Mutating a nanobody against a cupin domain-containing protein

A tryptophan, its broad indole ring projecting from a strand, is the most distinctive residue of this site on the target, a cupin domain-containing protein.

Target sequence: MSDENTGSTGEVQLDNGVFRVTKWTIEPDGVIPMHKHEYEYVVVPMVTDTMVVQNSDGTQINAELEAGVSYTRAAGAEHEVSNPGGSAAVVFVEIERL

Starting nanobody: QVQLVESGGGSVQAGGSLRLSCAASGTTLSLAMMGWFRQAPGKEREGVAALNRLFGRTYYADSVKGRFTVSLDNAKNTVYLQMNSLKPEDTALYYCAASREWRGGHLTPENYGYWGQGTQVTVSA

Co-folded model of the target and the binder:
């Protein structure tokens, strides 16, 4: 994996040892590179948009985000998340239960 | 208001080992990445080793792979650099650095906003 800027940012807003809250922004054509979620987490979309999820097993889905409509994911997912061809940033908050 | 204090530098003969520590204080629980950089006299500051707190990955310059290990003790808010098989070319002032934001570029000094004062490592032939 190249060590270049990714067109995405993860800003830690809070980490109190129980919850870690990170605001993710993926610019047009940006990517959060392949990563594995060690903890279960909640996703809180901040915009209504679509992002592409590429799973480590080779499957790919278009994830439809609706601003303010949260969902949860179990620990163990390994994926890359991107905003290909987008005209606006994809923005969501992740809340991990540590 | 994040403060980074390095320690553990010193003089050692080639082939020896040193362990550097960097204690982080202030609002340290909001850091997304931490790393070690070094600067020899007359040279540009270069990335040595770094870790991503969000994904748990570590990154190393090619010149130190297999010899240096970066690690983090969350309970102590302390990042370490274990330096083994030291060579005279590892002689430098070593800096700890940190950022509240992650954007990749873990060995790129421009991505870091907080810096320690440095600790000297000197390796004799």
């Amino acid at each position: 994996m190249s060590d270049e800027n990714t067109g995405s940012t993860g800003e830690v807003q809070l980490d109190n040892g129980v919850f870690r809250v990170t605001k993710w922004t993926i610019e047009p054509d940006g990517v959060i590179p392949m990563h594995k979620h060690e903890y279960e987490y909640v996703v809180v979309p901040m915009v209504t948009d679509t992002m592409v999820v590429q799973n480590s097993d080779g499957t790919q889905i278009n994830a439809e985000l609706e601003a303010g409509v949260s969902y949860t994911r179990a620990a163990g997912a390994e994926h890359e998340v991107s905003n290909p061809g987008g005209s606006a940033a994809v923005v969501f908050v992740e809340i991990e239960r540590l | 208001q994040v403060q980074l204090v390095e320690s553990g530098g010193g003089s050692v003969q080639a082939g020896g080992s040193l362990r550097l520590s960097c204690a982080a204080s202030g609002t340290t629980l909001s850091l997304a990445m931490m790393g070690w950089f070094r600067q020899a006299p007359g040279k540009e500051r270069e990335g040595v080793a770094a870790l991503n707190r969000l994904f748990g990955r570590t990154y190393y310059a090619d010149s130190v792979k297999g010899r240096f290990t970066v690690s983090l003790d969350n309970a102590k808010n302390t990042v370490y650099l274990q330096m083994n098989s030291l060579k005279p070319e590892d002689t430098a002032l070593y800096y700890c650095a940190a950022s509240r934001e992650w954007r990749g570029g873990h060995l790129t000094p421009e991505n870091y906003g907080y810096w320690g004062q440095g600790t000297q490592v000197t390796v004799s032939a």

All structures and outcomes here are computed predictions, with binding judged by a model's score and never measured. Each trial mutates the parent, the best nanobody so far. Numbering is sequential along each chain, and residues belong to the nanobody unless marked as the target's.

1. What does A32→F + E101→P + G105→A do? Result: The variant is far inferior by the score. In the parent, A32 grazes target G10 and V12, E101 lies against the like-charged target E11, and the G105 backbone hydrogen-bonds to target D3 and E4. The variant has no reliable pose, and added bulk or a constrained backbone could each be responsible.

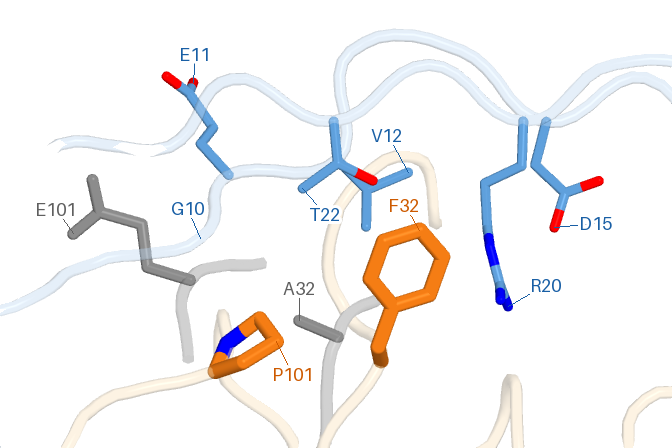
E101→P and A32→F on the parent's pose near target G10, E11 and V12, with old side chains gray, new ones orange and target residues blue. Throughout, dashed lines are the polar contacts of just the one model drawn; the description keeps to bonds found in a majority of the models.

2. How does G104→K fare in CDR3? Result: By the score, it is far inferior. G104 lightly touches target D3 through T6, and with lysine the nanobody cannot be placed confidently. Nearby acids might seem to invite a positive charge, but space or backbone flexibility probably matters more.

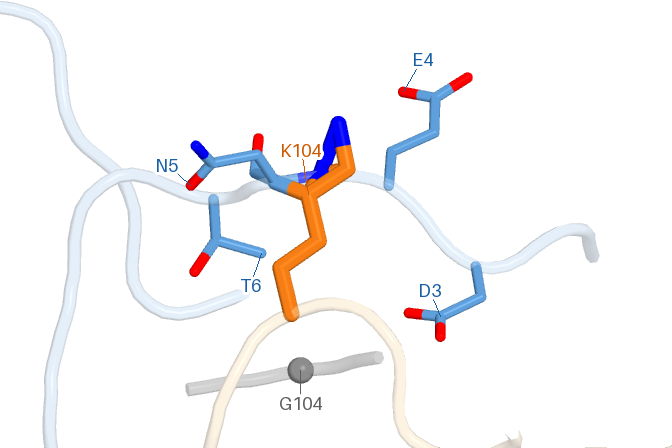
G104→K beside target D3, E4, N5 and T6.

3. What follows from F55→G in CDR2? Result: This mutation is far inferior to the parent. The F55 ring rests against target W24, I32 and H35, and without it no dependable pose emerges. That suggests covering this largely nonpolar patch anchors the interface.

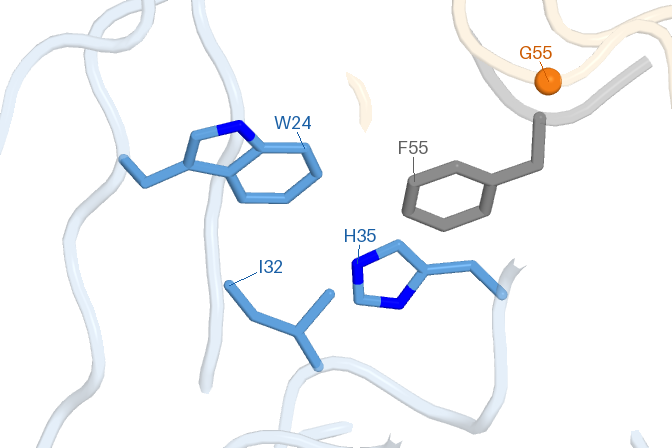
F55→G facing target W24, I32 and H35.

4. What about G104→V + G105→N? Result: The pair scores as far inferior. The parent's two glycines run along the target's N-terminal loop, with G105 bonding to target D3 and E4. The variant's placement is uncertain, perhaps because this turn needs backbone angles that glycine reaches most easily.

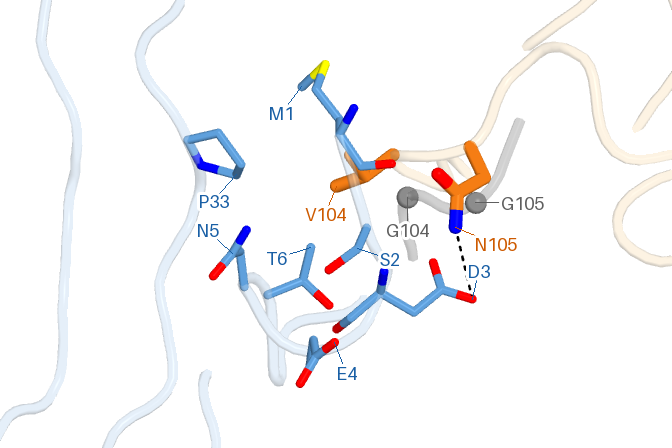
G104→V and G105→N along target D3 through T6.

5. Where does L29→K + G104→V lead? Result: It gives a far inferior design. L29 lies against target D15 and G104 skirts the target's N-terminal loop, but the variant has no trustworthy pose. Position 104 is the likelier cause, given trial 2, though neither mutation is isolated here.

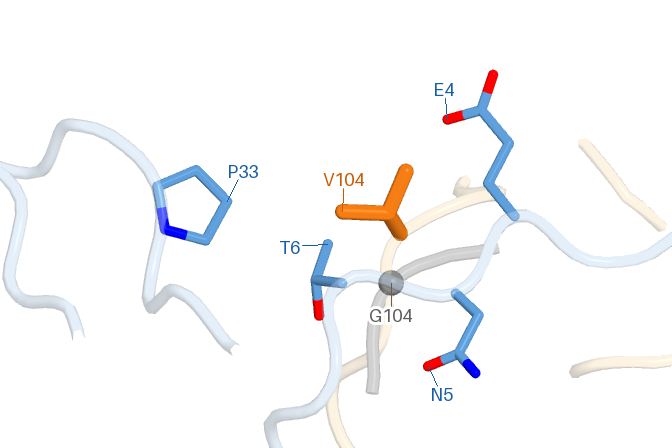
G104→V near target E4, N5, T6 and P33.

6. What is the effect of L54→P? Result: The variant is inferior by the score. L54 nestles against target R20 and W24, whereas proline leaves the complex poorly defined. Proline has less nonpolar reach and restricts the backbone, and either could unsettle CDR2.

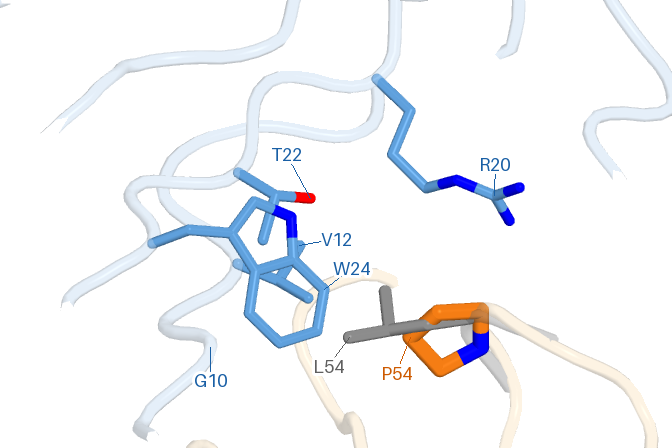
L54→P near target V12, R20 and W24.

7. How does G105→N + L107→I compare with the parent? Result: It comes out inferior. Both original residues hydrogen-bond to target D3 through their backbones, and the variant yields no convincing pose. Side chains may disturb such bonds indirectly, by changing the loop's preferred shape.

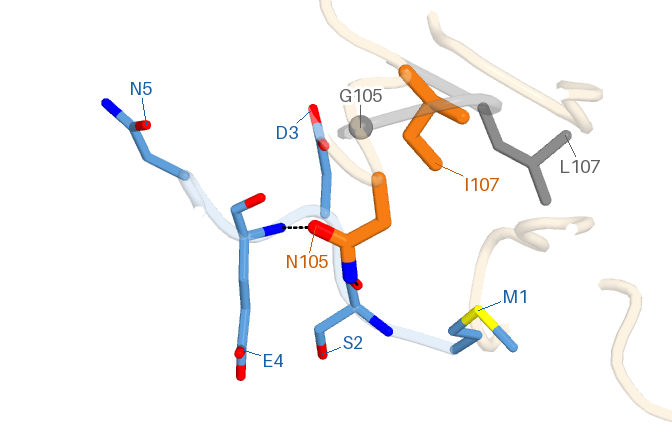
G105→N and L107→I beside target D3, E4 and N5.

8. And L29→F in CDR1? Result: The score is about level, so the parent stays. Leucine contacts target D15, while phenylalanine leans on target L14. Trading one contact for another appears to bring no net benefit.

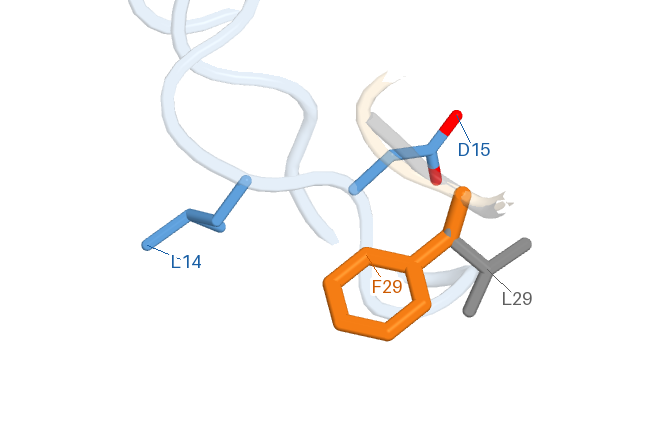
L29→F beside target L14 and D15.

9. What happens with G104→L? Result: Leucine is far inferior by the score. Glycine's light contact with target D3 through T6 gives way to an uncertain pose. Since charged and nonpolar replacements both fare badly, the position probably needs glycine's smallness or flexibility.

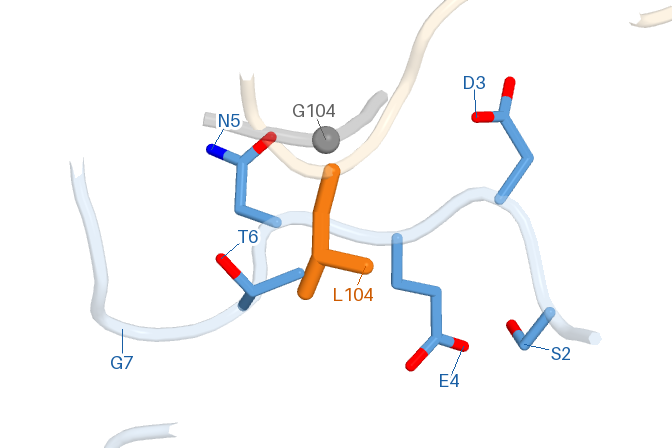
G104→L on the parent's pose, alongside target S2 through G7.

10. What comes of S30→D + R53→M + F55→N? Result: Together they are far inferior. In the parent, S30 touches target V12, R53 forms a salt bridge with target D15, and F55 covers the patch around target W24. No reliable pose remains. Losing the ring might suffice, as in trial 3, but a more negative nanobody may also suit this acidic site poorly.

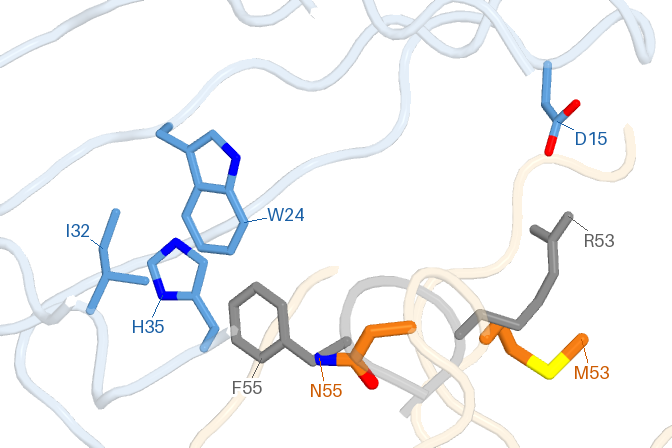
F55→N and R53→M on the parent's pose, with target D15, W24, I32 and H35.

11. How does L29→G fare? Result: It is superior by the score and becomes the parent. Leucine presses against target D15, while glycine only brushes target V12 and D15. With phenylalanine no better than leucine, removing bulk may let CDR1 settle more comfortably, though the contacts alone do not explain the gain.

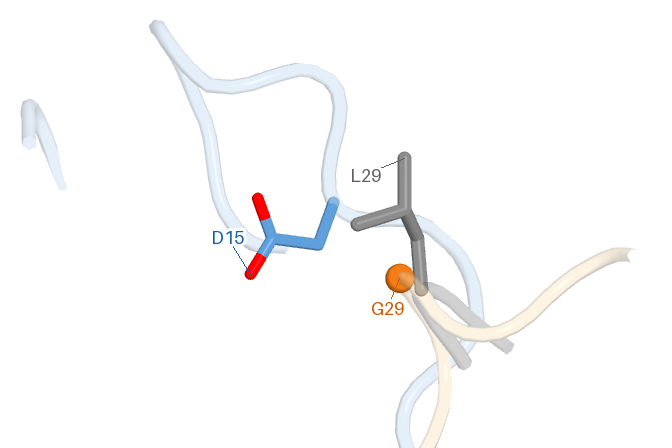
L29→G next to target D15.

12. What does R57→K + W102→Y + H106→T do? Result: The combination is superior, and all three mutations carry forward. R57 hydrogen-bonds to the backbone of target M34, which K57 only grazes. Y102 keeps the backbone bond to target G10 and the contact with target W24, but gives up target T6 and P33. T106 preserves histidine's bonds to target D3, its hydroxyl being a natural partner for a carboxylate. Elsewhere, Y59 gains contact with target D3 and R103 loses contact with target N5. Smaller side chains may fit better, but no single mutation can be credited.

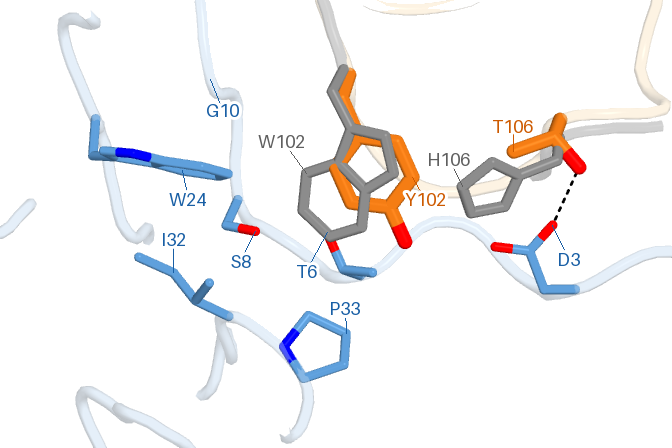
W102→Y and H106→T with target D3, T6, G10, W24 and P33.

13. What about N111→L? Result: The score marks it as inferior. N111 hydrogen-bonds to target N5, whereas leucine finds no lasting contact, and F55 also loses touch with target I32. The polar amide plausibly helps hold the target's loop in place.

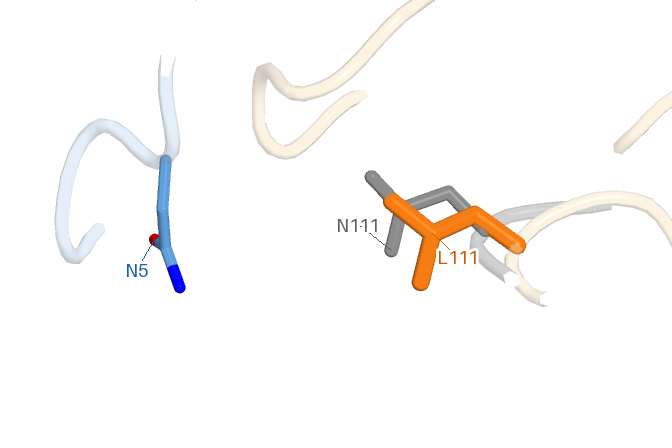
N111→L near target N5.

14. Where does L54→W + F55→L + Y102→L lead? Result: This design is far inferior by the score. All three parent residues touch target W24, and the variant cannot be placed with confidence. The replacements are still hydrophobic, so shape seems to matter as well as nonpolar character.

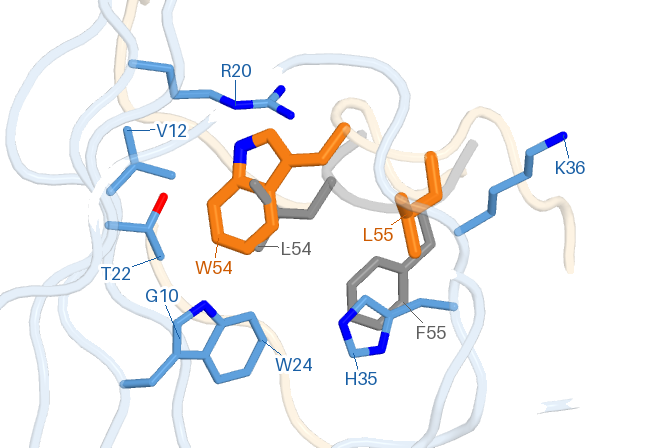
L54→W and F55→L on the parent's pose, near target R20, W24 and H35.

15. What follows from A32→I + R53→K + N111→T? Result: The trio proves far inferior. I32 contacts target V12 more fully than alanine does, and K53 merely grazes target R20, as R53 does in this parent. T111 loses the bond to target N5, and R100 loses its backbone pairing with target V12. The lost bonds may outweigh the added packing.

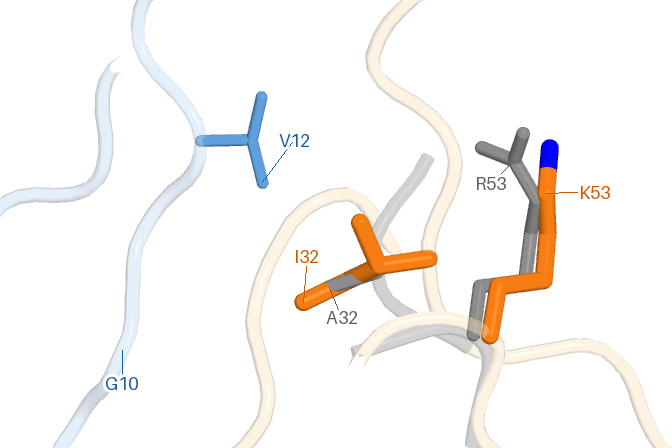
A32→I and R53→K with target G10 and V12.

16. How does Y102→W + T106→R + P109→E compare? Result: By the score, it is far inferior. In the parent, Y102 meets target G10 and W24, T106 bonds to target D3, and P109 has no steady partner. The variant has no dependable pose. Earlier parents accommodate W102, so suspicion falls on the long arginine or the lost proline.

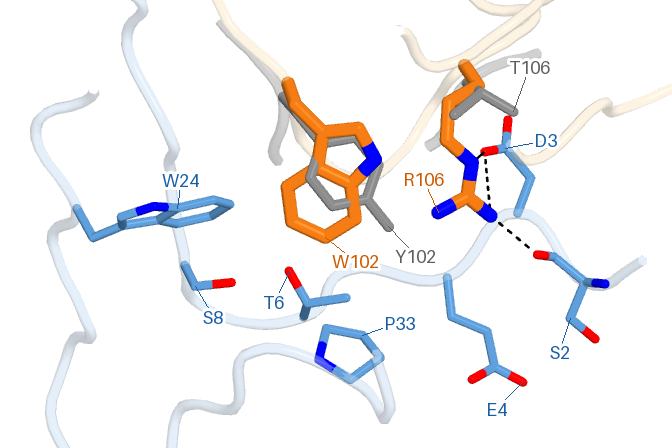
Y102→W and T106→R near target D3, T6, W24 and P33.

17. What is the effect of M33→I + R103→K? Result: The pair is superior by the score and is kept. Neither M33 nor I33 touches the target consistently. K103 retains arginine's backbone bonds to target T6 and drops its contact with target T9. These contacts leave the gain unexplained.

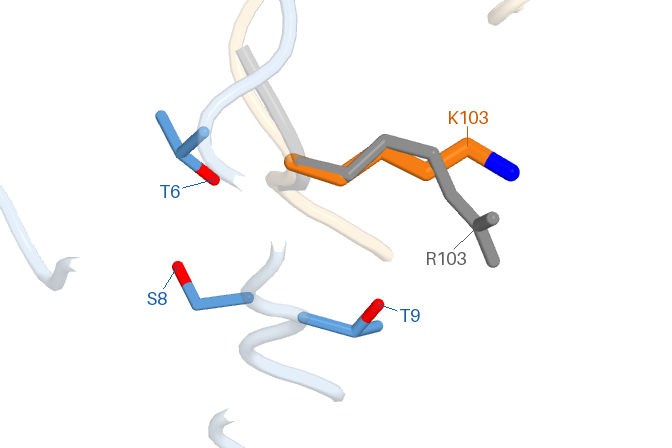
R103→K beside target T6, S8 and T9.

The best design is that of trial 17, carrying L29→G + M33→I + R57→K + W102→Y + R103→K + H106→T. It is far superior to the start by the score, and its interface is predicted with moderate confidence.

Final nanobody: QVQLVESGGGSVQAGGSLRLSCAASGTTGSLAIMGWFRQAPGKEREGVAALNRLFGKTYYADSVKGRFTVSLDNAKNTVYLQMNSLKPEDTALYYCAASREYKGGTLTPENYGYWGQGTQVTVSA

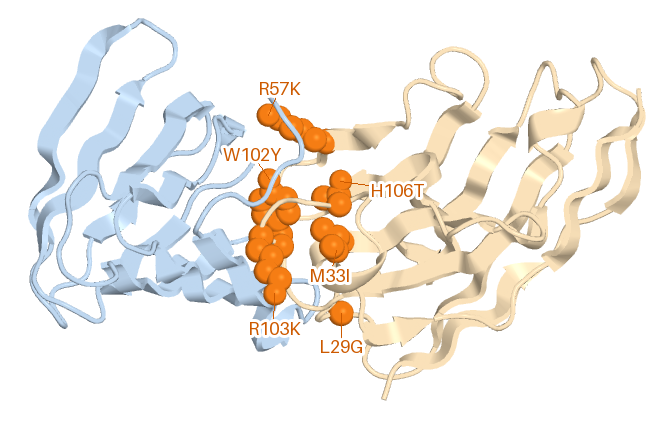
The whole final complex, with the target pale blue, the nanobody pale orange and side chains that differ from the start as orange spheres.

What, then, does this target want? The predictions favor a fitted nonpolar cluster around target W24, with leucine at 54, phenylalanine at 55 and an aromatic residue at 102, which is tyrosine in the best design. Beside that cluster in the final model, R53 forms a salt bridge with target D15 and K57 bonds to the backbone of target M34.

They also favor a CDR3 that follows the target's N-terminal segment backbone to backbone, with R100, Y102, K103 and G105 meeting target V12, G10, T6 and D3, respectively. That arrangement appears to need glycine at 104 and probably at 105, and it suits a compact hydrogen-bonding side chain at 106 for target D3. Asparagine is preferred at 111, although its bond to target N5 is not evident in the final model. In CDR1, glycine is favored at 29.

The predictions argue against adding side chains to the glycine pair, putting proline at 54 or leucine at 111, removing the ring at 55, and reshaping the whole cluster around target W24 at once.